# Designing a minibinder for a HigB family toxin

The surface this binder covers combines a basic stretch near the target's N-terminus, a partly hydrophobic patch of strands, and the C-terminal tail. The target is a HigB family toxin from a type II toxin-antitoxin system of Cyanophyceae, and the binder is a helical protein of 68 residues.

Target sequence: MRIIKKSRIKEYWEKYPDAEASLITWTKFIENQTWNSPTELSASSIFRPDPVKNLVVFNIGGNKYRLITYIDYTNQIIFIRDFLTHAEYEKNKWKNDAWFNS

Starting binder: NPNNLDPRELRVFKRILTKLYEQKGVSAADGERYLDEQFASAEDQEAEADRLFSLFDDDDVLVAIKAV

Here is the predicted structure of the unmutated complex.
Amino acid sequence: MRIIKKSRIKEYWEKYPDAEASLITWTKFIENQTWNSPTELSASSIFRPDPVKNLVVFNIGGNKYRLITYIDYTNQIIFIRDFLTHAEYEKNKWKNDAWFNS
Amino acid sequence: NPNNLDPRELRVFKRILTKLYEQKGVSAADGERYLDEQFASAEDQEAEADRLFSLFDDDDVLVAIKAV
């Protein structure tokens, strides 16, 4: 898959330096994936990808962070919507994304 | 790979970006010509795509993705 606005990932680890190694590994992992459905994606052994309605949530740095994404399986594109601490994720404000329920 | 986008990936990115410029009132023909010029002159096509997408709000980009 290809990541849209890929440079944003560097901005996240500049803010949270302990996420750098995990975000770099996640980037390389995504670029080698060709998932055709949420079912295939959810079978992944790493980053624990979790389809939640129209978004996909990844674990980054173990359980410290969540990467909120949108995936177009037809065009093999991933678009990053947000990067949250576990505490921010648990507040559910990321579910106010206009595309979450679309 | 020095180009770091294959021809299919580049075509998909150009389609999305053309839609984004169309939403800003640029004709599809003018948008496509502009993007062809930008990517033809780019030393790093992935970096050029990242720069171009960063000119648009995230919600607009997502609308354009869903439209292609």

Every structure and outcome here is a computed estimate, not a measurement. All edits are to the binder, and each trial is compared with the baseline, the best design up to that point.

## Trial 1

If the baseline acquires S to N at position 54, which way does binding move?

Prediction: Upward, most likely. In helix 3, serine only grazes target K5, whereas asparagine rests against it and hydrogen bonds to target S7. The longer polar side chain probably bridges a gap, although binder L5 loses contact with target R2. N54 joins the baseline.

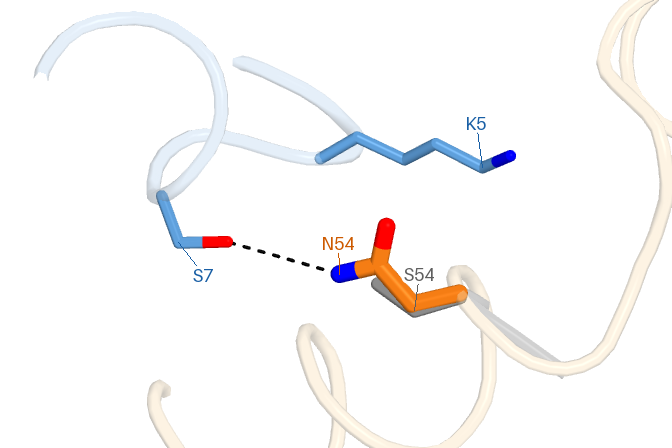
S to N at position 54, with the old side chain gray, the new one orange, and target K5 and S7 blue. Dashes in these pictures mark polar contacts in a single prediction; the description keeps to bonds found in a majority of the models.

## Trial 2

Would a variant with E to F at position 46, D to N at 59, L to E at 62 and K to V at 66 bind less well than the baseline?

Prediction: Yes, far less well, and no reliable binding arrangement emerges. In the baseline, binder E46 forms salt bridges with target R2 and K6, and binder D59 with target R81. Binder L62 and K66 lie against target Y70 and W99. Removing those acids while charging a hydrophobic contact could each be costly.

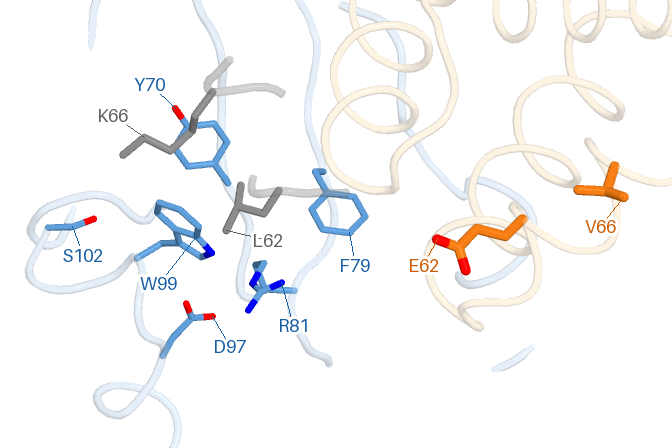
L to E at position 62 and K to V at 66, overlaid on the baseline pose near target Y70, F79, R81 and W99.

## Trial 3

Estimate whether N to S at position 3 improves, impairs or maintains binding.

Prediction: It likely maintains binding. Neither small polar residue makes a lasting target contact from this loop. The baseline keeps N3.

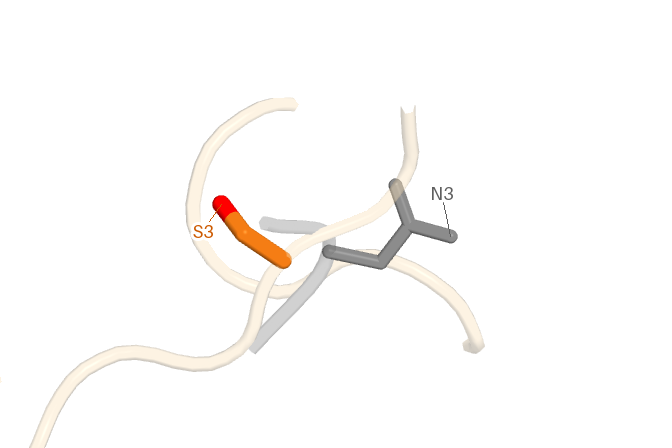
N to S at position 3, with no target residue close enough to draw.

## Trial 4

True or false: a variant with D to N at position 50, F to L at 53 and D to S at 59 binds less tightly than the baseline.

Prediction: True, much less tightly. Binder D50, in helix 3, hydrogen bonds to target S7 and the backbone of K6 and S7. Asparagine shifts to the backbone of K5 and K6, losing S7. Binder L53 keeps target I4 but loses K5, and binder S59 gives up the salt bridge to target R81. Any of these losses may contribute.

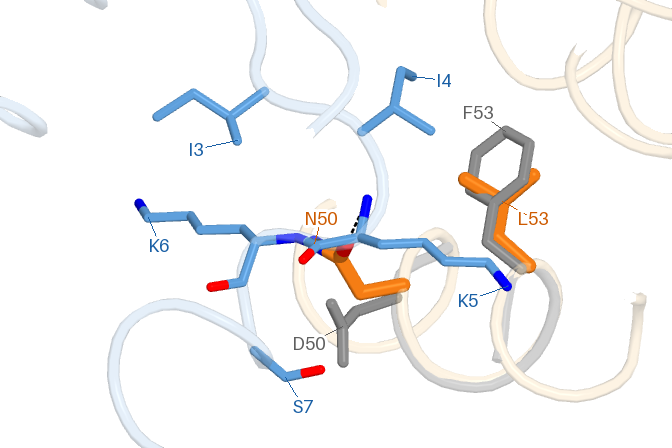
D to N at position 50 and F to L at 53, beside target I4, K5, K6 and S7.

## Trial 5

Evaluate E to Q at position 9, G to A at 31 and N to S at 54 against the baseline.

Prediction: The variant probably underperforms. In helix 1, glutamine replaces the salt bridge to target R2 with a hydrogen bond, while position 31 stays off the interface. Serine at 54 gives up the bond to target S7. That reversal of trial 1 might suffice, leaving the cost of Q9 uncertain.

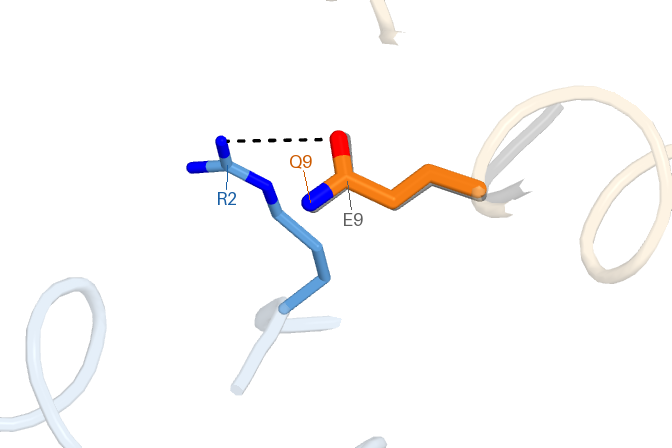
E to Q at position 9, beside target R2.

## Trial 6

Suppose the baseline acquires E to M at position 46, F to L at 53, N to K at 54 and K to H at 66. Which way does binding move?

Prediction: Sharply downward, most likely. Binder M46 only brushes target R2 and K6, where glutamate forms salt bridges. Binder H66 loses target Y70, and binder I65 loses target I4. L53 and K54 preserve their predecessors' contacts, and K54 adds a salt bridge to target E11, apparently too little to compensate.

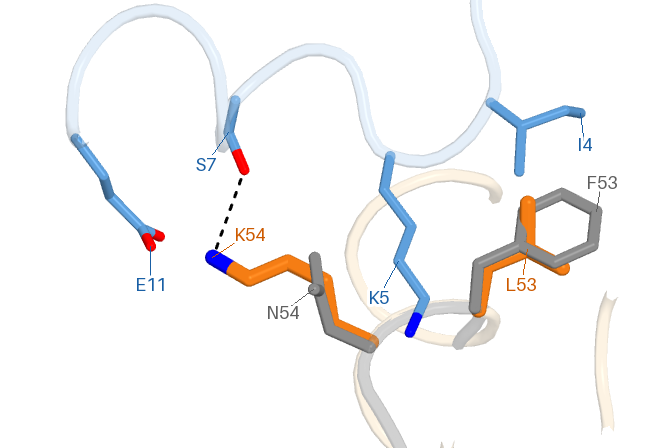
N to K at position 54 and F to L at 53, near target I4, K5, S7 and E11.

## Trial 7

Would the variant with F to I at position 53 bind less well than the baseline?

Prediction: Yes, less well. Isoleucine still touches target I4 and K5 from helix 3, but binder I65 loses its contact with I4. The broad aromatic ring probably fills this space better than a smaller, branched side chain.

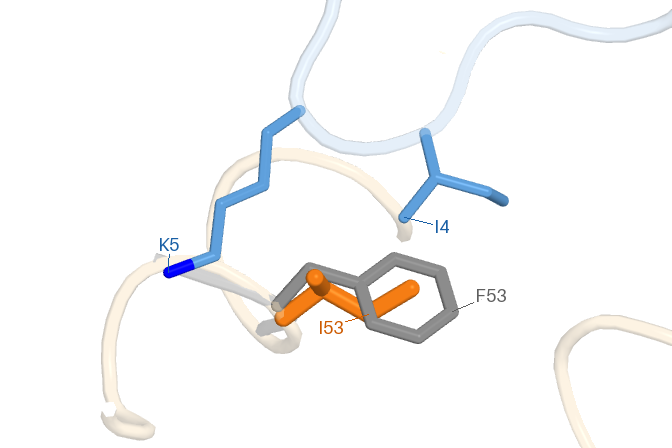
F to I at position 53, beside target I4 and K5.

## Trial 8

Estimate the combined effect on binding of N to S at position 3, E to V at 48, V to I at 61 and I to M at 65.

Prediction: Binding likely improves. Positions 3 and 48 remain off the interface. In helix 4, binder I61 keeps the contact with target F79 using a larger side chain, while M65 trades target I4, D72, I77 and F79 for Y70. Binder D58 takes over the salt bridge to target R81 from D59, which now hydrogen bonds to target W99. Helix 4 may sit better, though no single edit can be credited. All four enter the baseline.

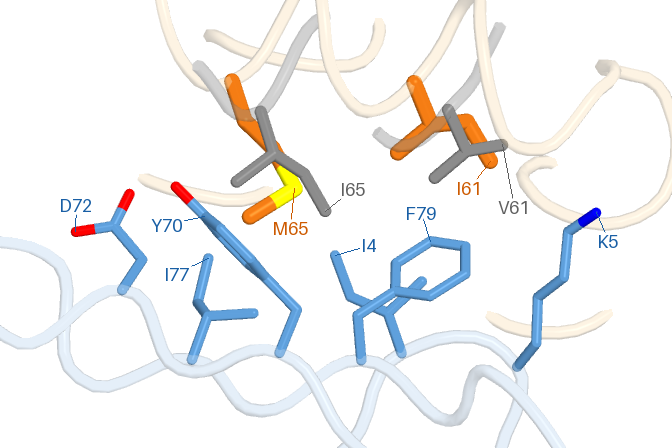
I to M at position 65 and V to I at 61, near target I4, Y70, D72, I77 and F79.

## Trial 9

True or false: a variant with F to Y at position 53, N to R at 54, D to L at 58 and D to E at 59 binds less tightly than the baseline.

Prediction: True, far less tightly, with no dependable pose. Leucine cannot replace the salt bridges from binder D58 to target K5, R8 and R81, and arginine at 54 adds positive charge by K5. Both are plausible causes, though the edits at 53 and 59 also alter interface residues.

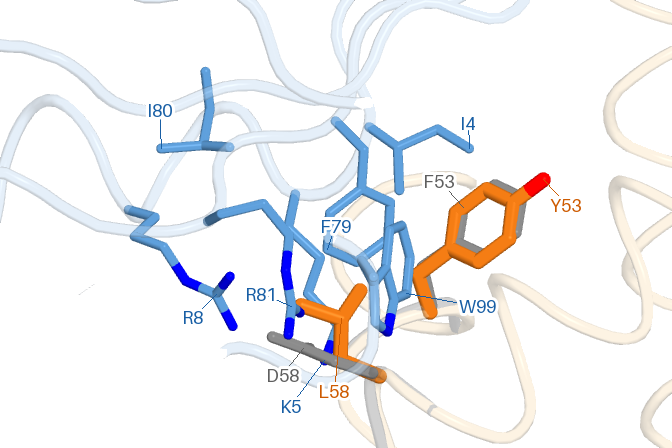
D to L at position 58 and F to Y at 53, overlaid on the baseline pose near target I4, K5, R8 and R81.

## Trial 10

How does a variant with Q to M at position 23, D to Y at 57 and L to Y at 62 compare with the baseline?

Prediction: It probably outperforms the baseline. Position 23 makes no steady target contact, and loop position 57 only skims target K5 either way. Binder Y62 retains target Y70 and W99 and also reaches S102. Nearby, binder M65 gains target W99 and binder K66 hydrogen bonds to target Y70. A ring plausibly suits this aromatic patch, although the edits are not separated. All three carry forward.

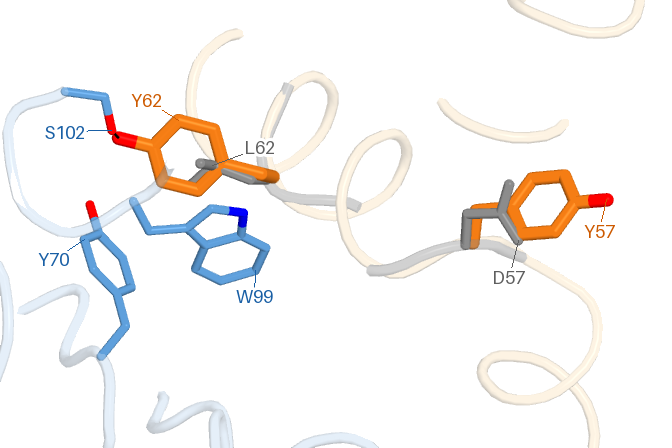
L to Y at position 62 and D to Y at 57, with target Y70, W99 and S102.

## Trial 11

If the baseline acquires A to E at position 47, which way does binding move?

Prediction: Downward, most likely. Neither residue makes steady contact with the target from helix 3. Binder M65 loses target W99, but the contacts do not explain how this distant edit acts.

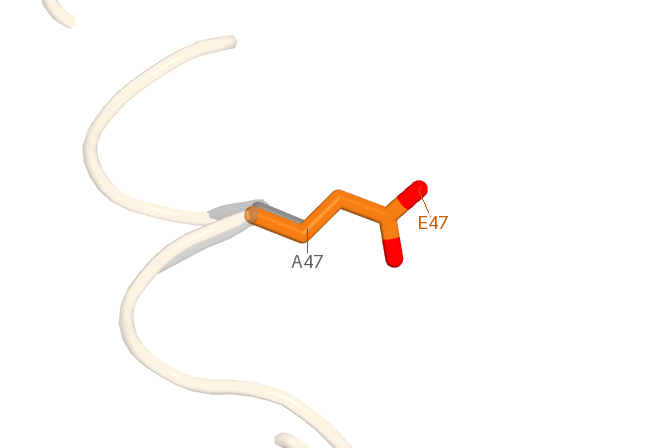
A to E at position 47, with no target residue close enough to draw.

## Trial 12

Would a variant with E to P at position 9, D to I at 50, I to V at 61 and Y to N at 62 bind less well than the baseline?

Prediction: Yes, much less well, and its placement is uncertain. Proline cannot form the salt bridge to target R2 and may distort helix 1. Isoleucine's side chain cannot hydrogen bond to target K6 and S7. The smaller residues at 61 and 62 offer less surface to target F79, Y70 and W99.

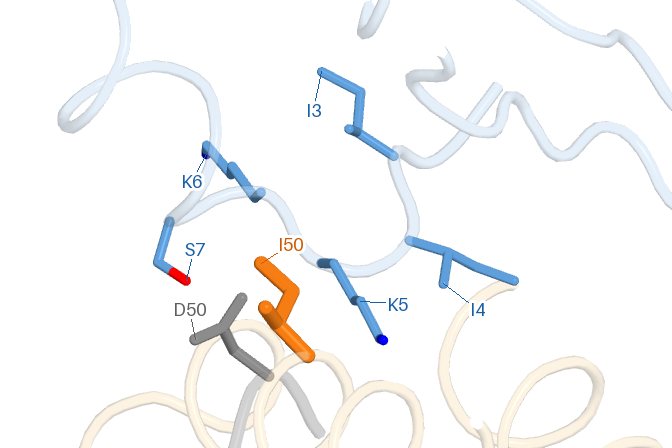
D to I at position 50, overlaid on the baseline pose beside target K5, K6 and S7.

## Trial 13

Estimate whether R to E at position 11 improves, impairs or maintains binding.

Prediction: It likely maintains binding. This helix 1 position has no lasting target contact with either charge, which may explain the tolerance. The baseline keeps R11.

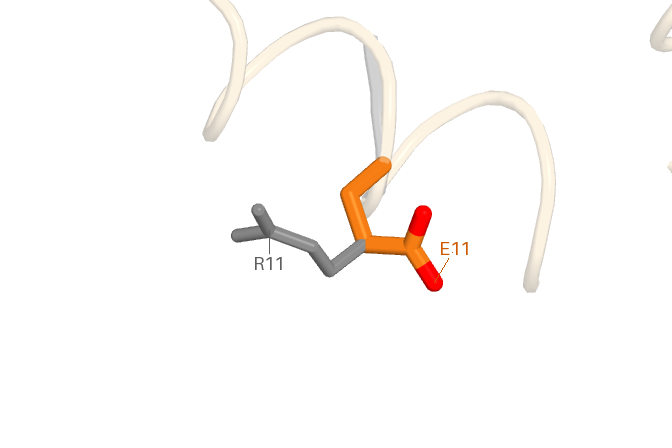
R to E at position 11, with no target residue close enough to draw.

## Trial 14

True or false: a variant with V to F at position 12, A to G at 40 and Q to G at 45 binds less tightly than the baseline.

Prediction: True, by a wide margin. Binder F12 keeps target N75 and adds I77, while binder M65 moves from target Y70 and W99 to D72 and F79. Positions 40 and 45 lie off the interface, but glycines could loosen helices 2 and 3. Either that or crowding by the new ring may be responsible.

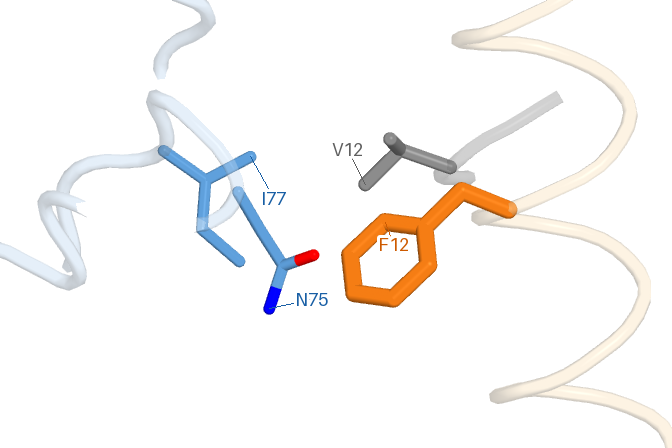
V to F at position 12, beside target N75 and I77.

## Trial 15

Evaluate D to R at position 50, Y to L at 57, I to P at 61 and K to R at 66 against the baseline.

Prediction: The variant probably falls far short, and no trustworthy complex emerges. Arginine at 50 puts positive charge by target K5 and K6, where aspartate accepts hydrogen bonds. Proline may disrupt helix 4 where it meets target F79. The milder edits at 57 and 66 cannot be judged separately.

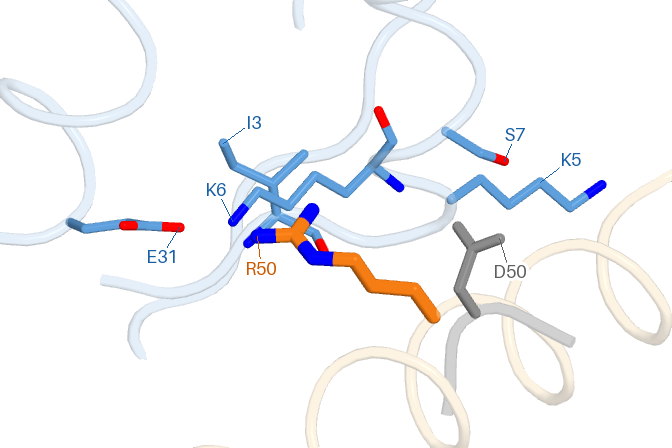
D to R at position 50, overlaid on the baseline pose near target K5, K6, S7 and E31.

## Trial 16

Suppose the baseline acquires E to T at position 46, N to W at 54 and I to E at 61. Which way does binding move?

Prediction: Steeply downward, most likely, with no convincing pose. Threonine cannot form salt bridges to target R2 and K6. Tryptophan may be too bulky beside target K5 and S7, and glutamate brings a charge to the hydrophobic contact with target F79.

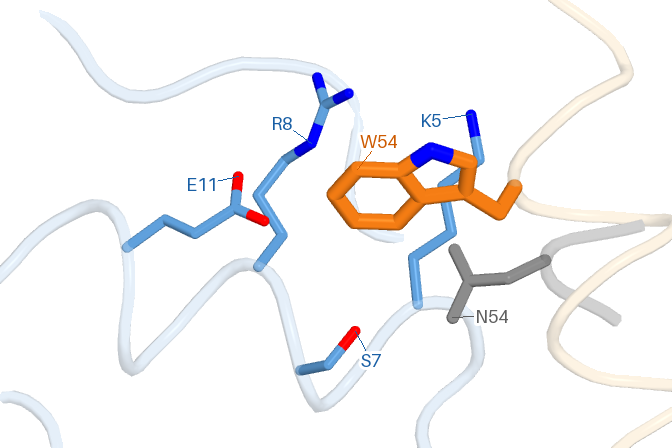
N to W at position 54, near target K5, S7, R8 and E11.

## Trial 17

Would a variant with L to A at position 20, A to D at 29 and Y to L at 62 bind less well than the baseline?

Prediction: Yes, less well. Leucine at 62 keeps target Y70 and W99 but loses S102, and binder F13 loses target I77. This fits a preference for tyrosine, although the edits at 20 and 29, both off the interface, could disturb the binder's fold.

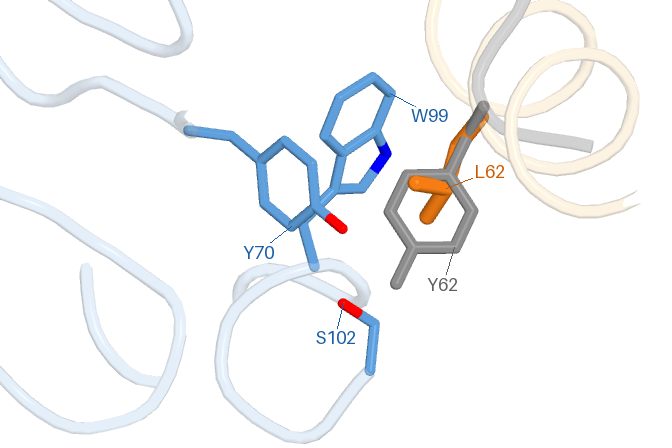
Y to L at position 62, beside target Y70, W99 and S102.

## Trial 18

Estimate whether N to D at position 54 improves, impairs or maintains binding.

Prediction: It likely impairs binding severely. Aspartate makes only glancing contact with target K5 and S7, losing asparagine's hydrogen bond, and binder M65 loses target W99. Despite the nearby lysine, this site seems to prefer a neutral amide. Aspartate cannot donate a side-chain hydrogen bond and may repel binder D50 and D58.

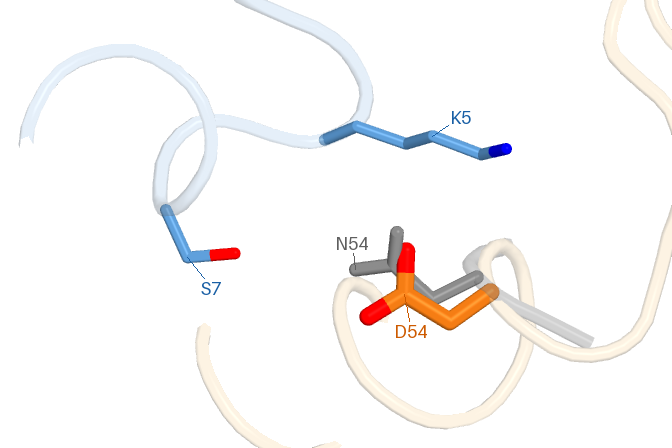
N to D at position 54, beside target K5 and S7.

## Trial 19

True or false: a variant with E to F at position 46, Y to K at 62 and M to L at 65 binds less tightly than the baseline.

Prediction: True, far less tightly. Binder F46 touches target R2 and K6 without salt bridges. Binder K62 keeps target Y70 and W99 and hydrogen bonds to S102, while L65 trades Y70 and W99 for D72 and F79. Lost charge pairing and altered aromatic packing may both contribute.

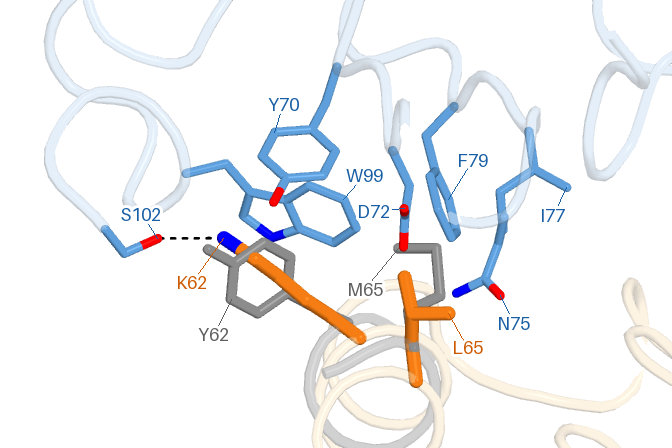
M to L at position 65 and Y to K at 62, near target Y70, D72, F79, W99 and S102.

## The resulting design

The best design comes from trial 10 and carries the edits of trials 1, 8 and 10. It is predicted to bind far better than the start, through a confidently modelled interface.

Its sequence: NPSNLDPRELRVFKRILTKLYEMKGVSAADGERYLDEQFASAEDQEAVADRLFNLFYDDDIYVAMKAV

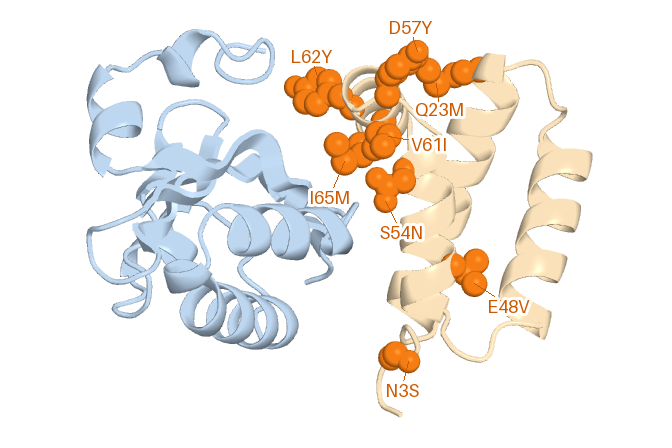
The whole complex, with the target pale blue, the binder pale orange, and side chains that differ from the start as orange spheres.

## What this target wants

The predictions favor acids facing the target's basic stretch: binder E9 and E46 at target R2, E46 also at K6, D50 at the backbone of K6 and S7, and D58 at K5, R8 and R81. These acids change only alongside other edits, so their individual worth is inferred. Single edits give firmer support to a neutral asparagine at 54, bonded to target S7, and to phenylalanine at 53, against target I4.

Along helix 4, the predictions favor substantial hydrophobic or aromatic side chains: I61 on target F79, and Y62 and M65 on target Y70 and W99. Binder D59 and K66 add hydrogen bonds to that aromatic pair.

The predictions argue against aspartate or serine at 54, isoleucine at 53 and glutamate at 47. With less certainty, they also discourage removing the interface acids, placing charges at 61 or 62, and introducing proline or glycine into the helices.